An arginine flanked by histidines and tyrosines projects from a largely helical site on the IS66 family transposase of Limosilactobacillus reuteri. An 86-residue minibinder directed at this site was mutated stepwise, each candidate being made from the best design so far, termed the working design. All structures and effects on binding were computed from predicted interfaces, and none was measured.

Target sequence: MSIWTAYCLVHIRREFYHITCLLNKEQLKNSKAYRVLQLMRPIFHEEKQLTYSNHKEKLVQRRLHVKPLMDKLYTYLENISFPQGRLKAAINNALKLRKRVYQIFEDGRVPLTNNPVEQAIRPSTLIRKNSLFAKSSA

Starting binder: NMSIFEIMALLMKIFMRMFYRLAKILSKLNNRLQELLEREKNGDGGVKEDIEKVKEKIEKLEEKIKAAEDKEEYYMTKLQEEYEAQ

Folding the sequences together gives this model.
């Protein structure tokens, strides 16, 4: 399994973030790059919130909770008209990597992010399911 | 007792954080550049040297941003090699 495959979504986000840094406040609020970032945020959030006991269950949960958000992102990217410059390059790269990104919906062992070490060091999914001390409310 | 795998993952994250730190500086410099360009448009010919200085700072910052991205990708590659060696 290639960690580089998982890196694709994080890399895509950085390219759109870089574009937003080149915009002033008025340009930013109406920018397509900012809208892309808004569409990406819930993808990472839902992935972190998934609960599962094994990789087959993880795949089911991803298809249910993450895939609709990813589909929305890619529909938006496909429908951006006449992109120019850095925006065009960022969109083309995201579209080029779509097949690699979507591998997370074919195999639950494929990580969404480039942090497989964090997943190995922090077995947070099992800890959250069974830990009464996962939150400060205890 | 961090393994070599954990050390490389940490370095990858350090350079990812460096990217975002540099990108915030880029945003500030771009805002300054836009302010200077507006003043020049409105007849302030005294800002031309400042405009060029900010453009030079932006170019140097873009080089640093590229270097941070390259370092992150380097440690990503090393992490992949260590993962596959296990």
């Amino acid at each position: 399994m290639s960690i580089w495959t998982a890196y694709c979504l994080v890399h895509i986000r950085r390219e759109f973030y870089h574009i937003t840094c080149l915009l002033n406040k008025e340009q930013l609020k109406n920018s397509k790059a900012y809208r892309v970032l808004q569409l990406m945020r819930p993808i990472f959030h839902e992935e972190k919130q998934l609960t599962y006991s094994n990789h087959k269950e993880k795949l089911v949960q991803r298809r249910l909770h993450v895939k609709p958000l990813m589909d929305k992102l890619y529909t938006y990217l496909e429908n951006i008209s006449f992109p120019q410059g850095r925006l065009k390059a960022a969109i083309n790269n995201a579209l080029k990597l779509r097949k690699r990104v979507y591998q997370i919906f074919e195999d639950g062992r494929v990580p969404l992010t480039n942090n497989p070490v964090e997943q190995a060091i922090r077995p947070s999914t099992l800890i959250r399911k069974n830990s009464l001390f996962a939150k400060s409310s205890a | 007792n961090m393994s070599i795998f954990e050390i490389m993952a940490l370095l990858m994250k350090i350079f990812m954080r460096m990217f975002y730190r540099l990108a915030k500086i880029l945003s500030k410099l771009n805002n300054r550049l836009q302010e200077l360009l507006e003043r020049e448009k409105n007849g302030d010919g005294g800002v031309k040297e400042d405009i060029e200085k900010v453009k030079e700072k932006i170019e140097k910052l873009e080089e640093k941003i590229k270097a941070a991205e390259d370092k992150e990708e380097y440690y990503m590659t090393k992490l992949q090699e260590e993962y596959e060696a296990q």

Initially, binder helix 1 lay against target R14, Y17, C21 and L22. Helix 2 covered target I3, W4 and Y7, and its E62 and E72 formed salt bridges with target R86 and R14, respectively.

## Candidate 1: E69Y

E69Y gave what was predicted to be a worse binder and was set aside. On helix 2, the glutamate had only grazed target R14, whereas the tyrosine rested against target H11 and R14 and hydrogen-bonded to H11 and E15. These contacts may not have compensated for placing a bulky, neutral ring where an acid had neighbored the arginine.

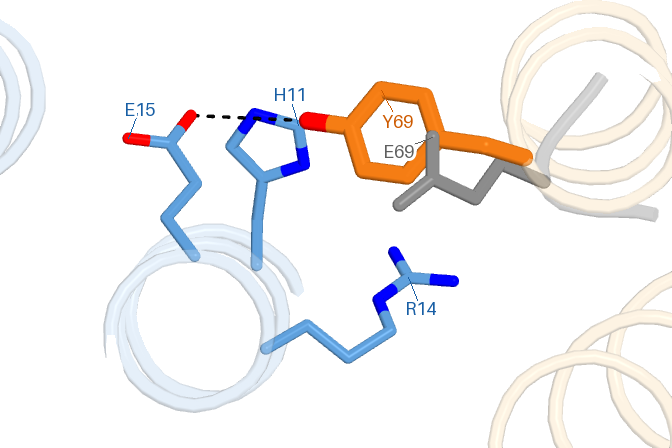
E69Y beside target H11, R14 and E15, with the old side chain gray, the new one orange and target residues blue. Throughout, dashed lines are the polar contacts of just the one model drawn; the discussion ignores those that don't recur across predictions.

## Candidate 2: L26N and E69R

The prediction for L26N with E69R was severely impaired binding, and the pair was dropped. The binder could not be placed reliably, leaving its new contacts unknown. Losing the leucine that covered target C21 and L22, or bringing a positive charge near target R14, could have been responsible.

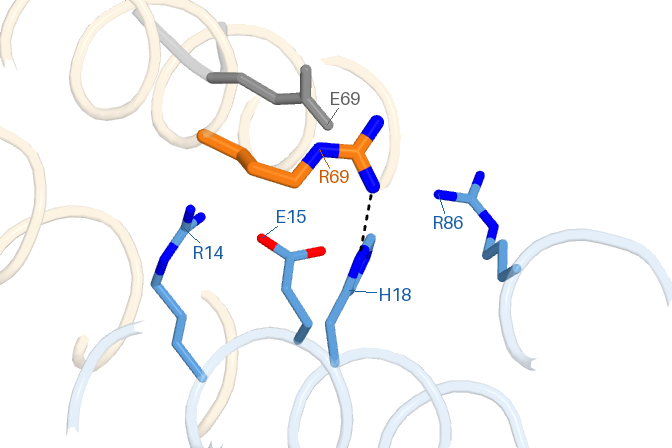
E69R with target R14, E15, H18 and R86.

## Candidate 3: A23F

Against the target, the A23F variant was predicted to perform far better than the working design, and replaced it. The helix 1 alanine had reached only target Y17, but the phenylalanine spanned R14, Y17, H18 and C21, apparently filling space that a methyl group left open. The binder also shifted, bringing its F5 and M8 onto target I3 and its M12 onto target A6. Binder Y20 and S27 gave up their packing against target Y17 and C21, respectively.

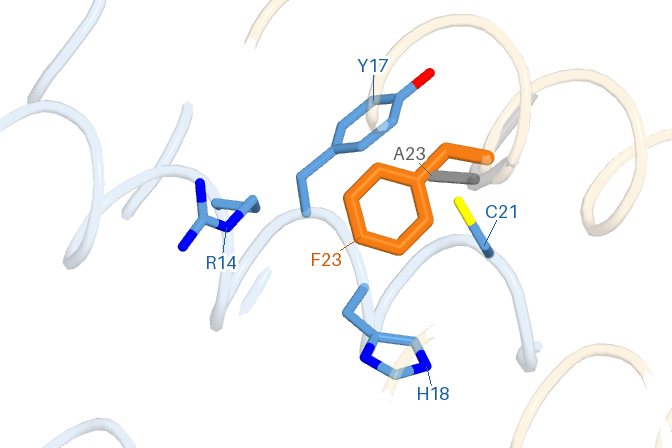
A23F among target R14, Y17, H18 and C21, with the old binder overlaid on the new pose.

## Candidate 4: F5Q and E62P

When F5Q and E62P were introduced, predicted affinity fell sharply, and neither was kept. Binder F5 had rested on target I3, which the glutamine merely brushed. The proline removed a hydrogen bond to target H18 and the salt bridge with R86, and binder Q80 and Y83 left target I3. Proline lacks a backbone amide hydrogen and may have distorted helix 2, although the two mutations were not separated.

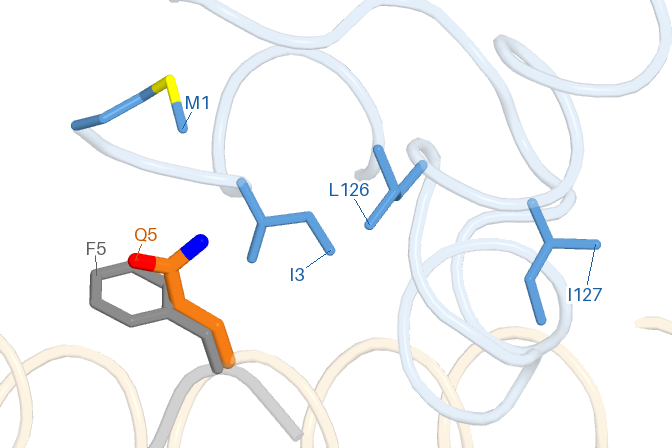
F5Q with target M1, I3, L126 and I127.

## Candidate 5: T77S

Relative to the working design, T77S seemed to leave modelled complex formation unaffected and was not adopted. Both side chains at this helix 2 position only skimmed target W4, so the threonine methyl group probably contributed little.

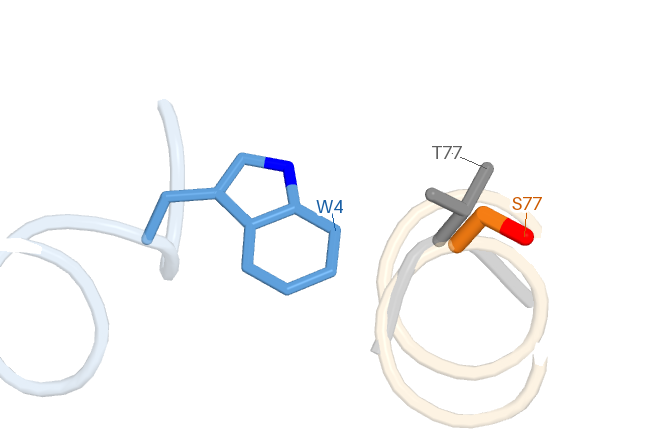
T77S near target W4, with the old binder overlaid on the new pose.

## Candidate 6: M16Q and F23L

The binder carrying M16Q and F23L underperformed the working design in predicted binding and was discarded. Leucine retained target Y17 and H18 but lost R14 and C21. Binder Q16, unlike the methionine, reached target R14, as did binder Y20, while F5, M8 and M12 lost their contacts with target I3 and A6. The smaller side chain at position 23 was a plausible cause, though M16Q may have contributed.

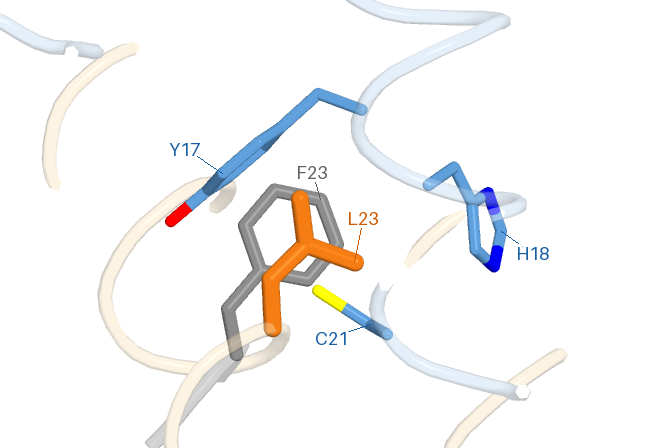
F23L with target Y17, H18 and C21, the old binder superimposed on the new pose.

## Candidate 7: L10K and Q86K

L10K with Q86K was computed to be a probably neutral change and was not retained. Neither binder position, one in helix 1 and the other at the C terminus, made lasting contact with the target before or after.

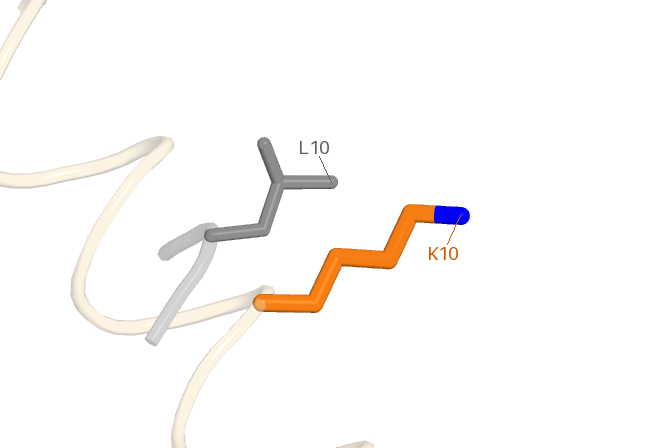
L10K, with no target residue near enough to draw.

## Candidate 8: L26T

Modelling of L26T indicated essentially unaltered binding, so the leucine stayed. The shorter threonine held target L22 but lost C21, which binder S27 took up. Binder Y20 gained target R14 and Y17, while contacts with target A6 and Y7 were lost elsewhere. These exchanges may have roughly cancelled.

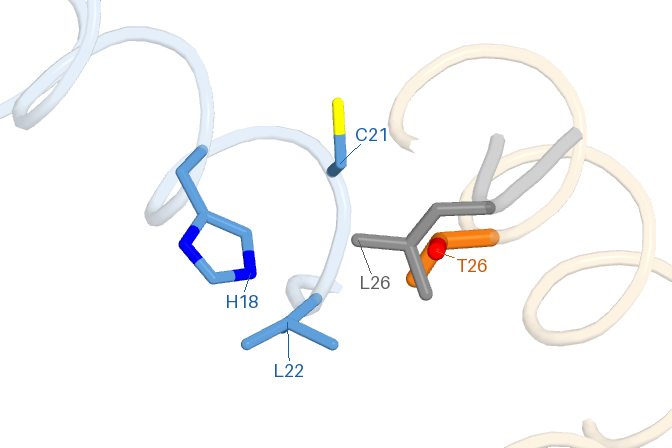
L26T beside target H18, C21 and L22.

## Candidate 9: F19H and E82K

The variant with F19H and E82K was predicted to perform on par with the working design and was not pursued. In helix 1, histidine lay against target R14 as phenylalanine had, suggesting that either flat ring sufficed. The charge reversal at binder position 82 lay outside the interface.

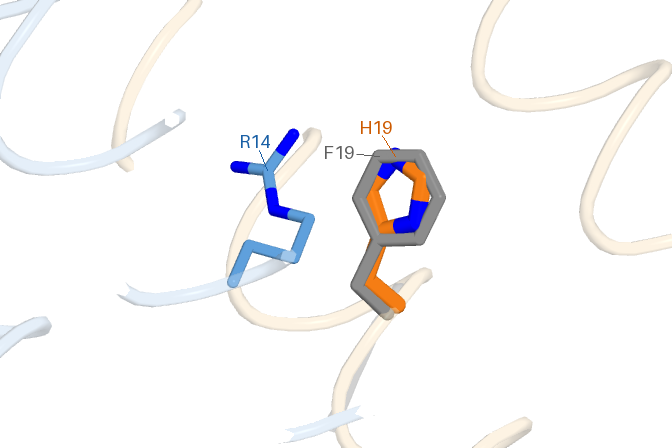
F19H against target R14, with the old binder overlaid on the new pose.

## Candidate 10: E72S, E82N and E84D

With E72S, E82N and E84D in helix 2, predicted affinity held, and the working design was unchanged. Binder E72 had packed against and hydrogen-bonded to target Y7 while pairing with R14, but serine scarcely reached either. The other two positions stayed clear of the target. The contacts did not explain why this loss was tolerated.

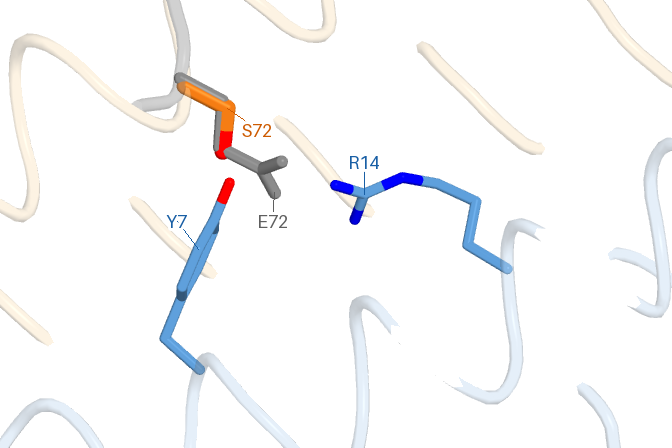
E72S with target Y7 and R14, the old binder superimposed on the new pose.

## Candidate 11: S27Q, E72R and M76G

Together, S27Q, E72R and M76G seemed to disfavor modelled complex formation and were rejected. Binder Q27 gained packing against target C21, but R72 replaced the salt bridge to target R14 with a like charge, and binder E69 paired with R14 instead. Glycine removed the side chain that had covered target W4 and Y7. Repulsion, lost packing and a more flexible helix 2 were all possible causes.

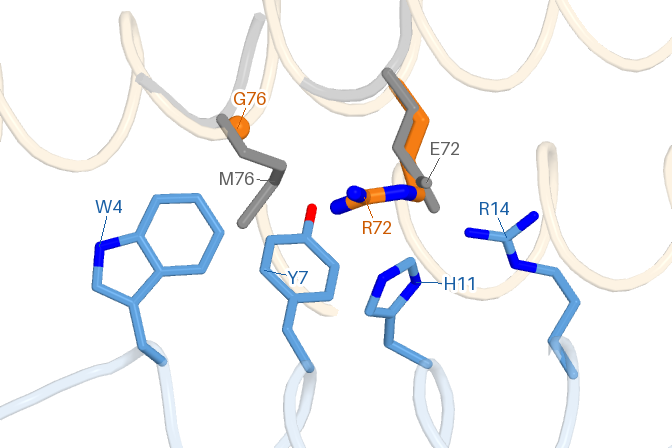
E72R and M76G with target W4, Y7, H11 and R14.

## Candidate 12: N30V

The binder carrying N30V fell short of the working design in predicted binding, so N30 was kept. Both helix 1 residues touched target L22, but only asparagine could hydrogen-bond to the backbone of target C21. Loss of that bond probably mattered, although binder I65 also parted from target H18.

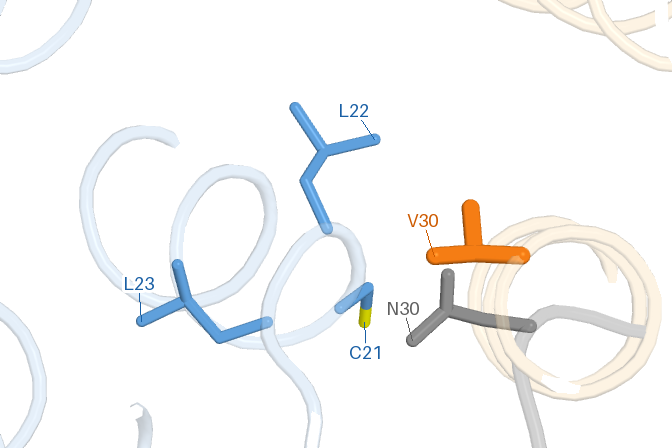
N30V beside target C21, L22 and L23.

## Candidate 13: A9S and L26R

A9S with L26R gave a much worse predicted binder and was abandoned. Serine lost the alanine's marginal contact with target V117, and arginine kept target L22 but not C21. Binder M12 left target A6 and N114, and binder E62 lost its hydrogen bond to target H18. Because threonine at position 26 had lost C21 without penalty, the length and charge of arginine were likelier liabilities, though A9S could not be excluded.

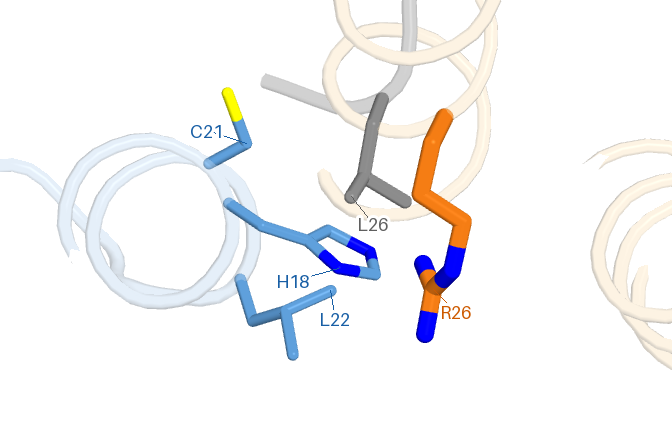
L26R beside target H18, C21 and L22.

## Candidate 14: E56A and E69D

The prediction for E56A with E69D was improved binding, and both entered the working design. Binder E69 had only grazed target H18, whereas aspartate hydrogen-bonded to target H11 and formed a salt bridge with R14. One methylene shorter, it appeared to position its carboxylate better. Position 56, also in helix 2, had no persistent target contact in either form, making E69D the likelier, though unproven, contributor.

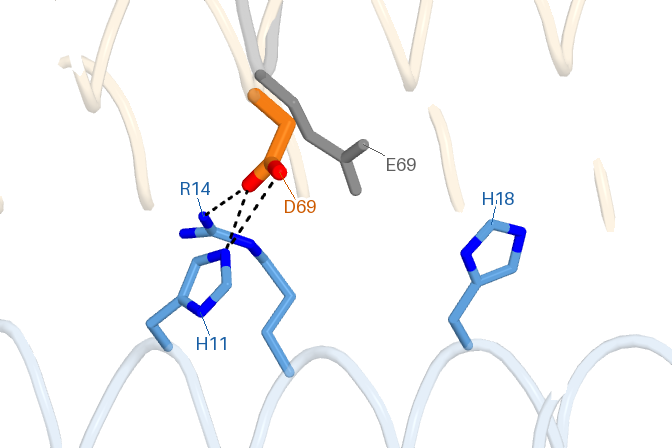
E69D with target H11, R14 and H18.

## Candidate 15: F23Y, E62M and D69E

The variant combining F23Y, E62M and D69E was predicted to perform far worse than the working design and was dropped. Tyrosine met the same target residues as phenylalanine, but binder M62 lost the bonds to target H18 and R86, and binder E69 those to H11 and R14. The reversion at position 69 plausibly contributed, while any cost of the added hydroxyl or the methionine remained unresolved.

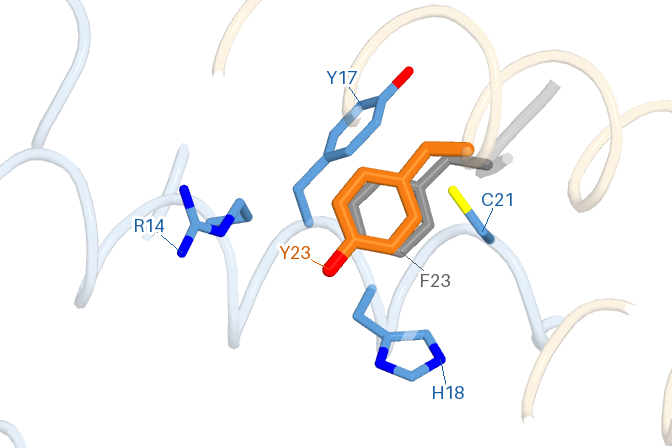
F23Y among target R14, Y17, H18 and C21.

## Candidate 16: F5N, M16E and M18I

When F5N, M16E and M18I were placed in helix 1, predicted affinity rose, and all three were carried forward. Phenylalanine had rested on target M1 and I3, whereas asparagine hydrogen-bonded to their backbones and lay against S2, a use of the amide well suited to an exposed loop. As the binder shifted, its A9 and N30 gained hydrogen bonds to target N114 and C21, respectively. Positions 16 and 18 made no stable target contact, but indirect effects remained possible.

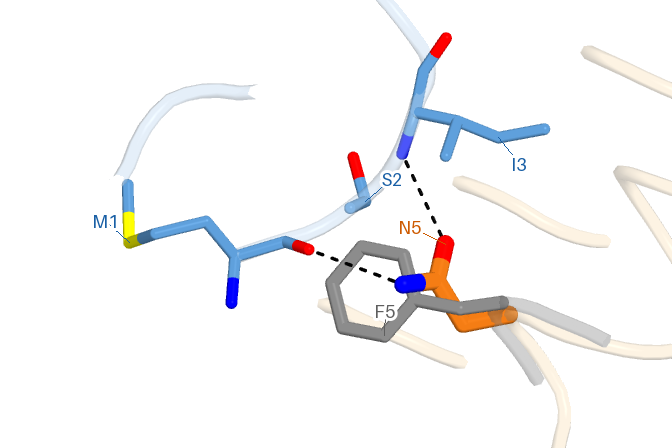
F5N with target M1, S2 and I3, the old binder superimposed on the new pose.

## Candidate 17: N5E and E62M

N5E with E62M seemed to leave computed complex formation unaffected and was not adopted. Binder E5 lost the backbone bonds to target M1 and I3, and M62 exchanged polar bonds to target H18 and R86 for packing against L22. Neither set of bonds therefore appeared indispensable, although the new hydrophobic contact may have offset their loss.

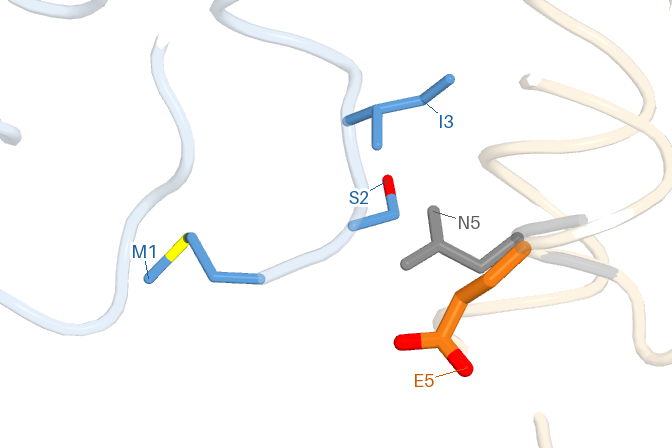
N5E near target M1, S2 and I3.

## Candidate 18: M8E and K13D

The binder carrying M8E and K13D was predicted to bind less well than the working design and was rejected. Binder E8 still lay against target I3, and D13 reached target P116 and V117, where lysine had only brushed N114. However, binder N5 lost its hold on target M1, S2 and I3. The two acids may have displaced the start of helix 1.

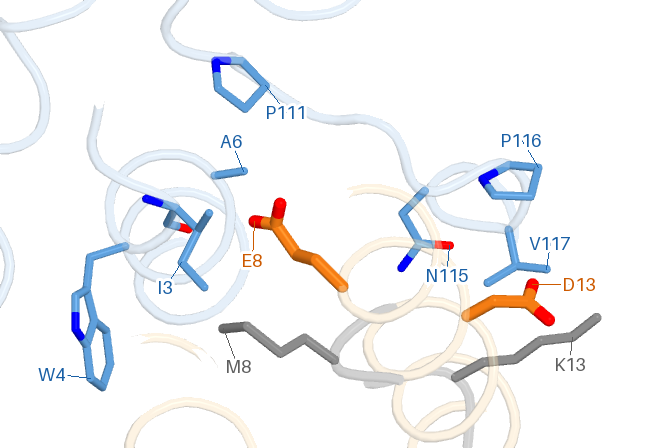
M8E and K13D with target I3, W4, A6, P111, N115, P116 and V117.

## Candidate 19: S27I and E72D

S27I with E72D was, by prediction, probably neutral and was not kept. Isoleucine settled against target C21, which serine had hardly reached. Aspartate preserved the salt bridge with target R14 and the packing against Y7, adding a hydrogen bond to the latter. The extra contacts brought no evident benefit.

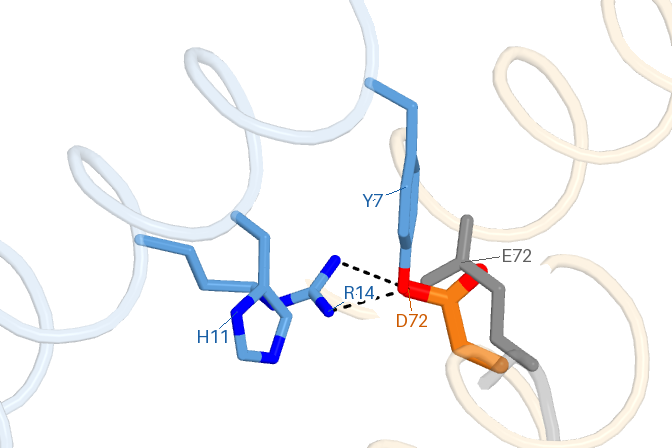
E72D with target Y7, H11 and R14.

## Resulting design and site preferences

The best design was candidate 16, which carried F5N, M16E, M18I, A23F, E56A and E69D. It was predicted to bind far better than the starting binder, with a confidently modelled interface.

Final sequence: NMSINEIMALLMKIFERIFYRLFKILSKLNNRLQELLEREKNGDGGVKEDIEKVKAKIEKLEEKIKAADDKEEYYMTKLQEEYEAQ

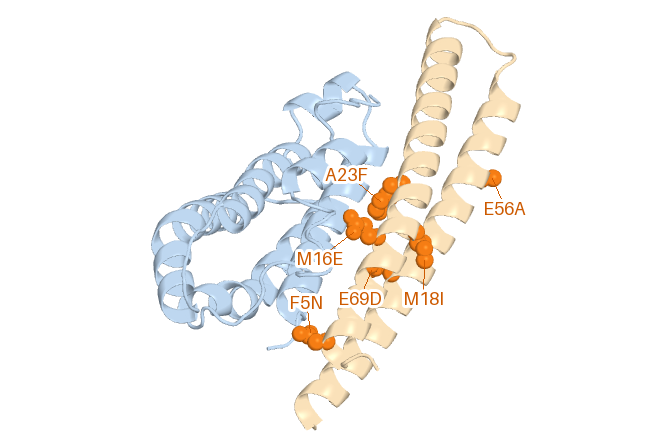
The final complex, with the target pale blue, the binder pale orange and side chains differing from the start as orange spheres.

Most clearly, the predictions favored phenylalanine at binder position 23, across target R14, Y17, H18 and C21. They also favored a hydrogen-bonding asparagine at 30 and, on evidence from combined mutations, a short acid at 69 facing target H11 and R14. Binder M8, M12 and M76 supplied hydrophobic cover around target I3, W4 and Y7, and L26 covered C21 and L22. Binder N5 and E62 added polar bonds that could be given up together, while position 19 accepted histidine, 26 threonine, and 72 serine or aspartate.

The predictions disfavored tyrosine at binder position 69 and valine at 30. Combined mutations further argued against arginine at 69 or 72 near target R14, leucine or tyrosine at 23, asparagine or arginine at 26, paired acids at 8 and 13, and proline or glycine on the binding face of helix 2.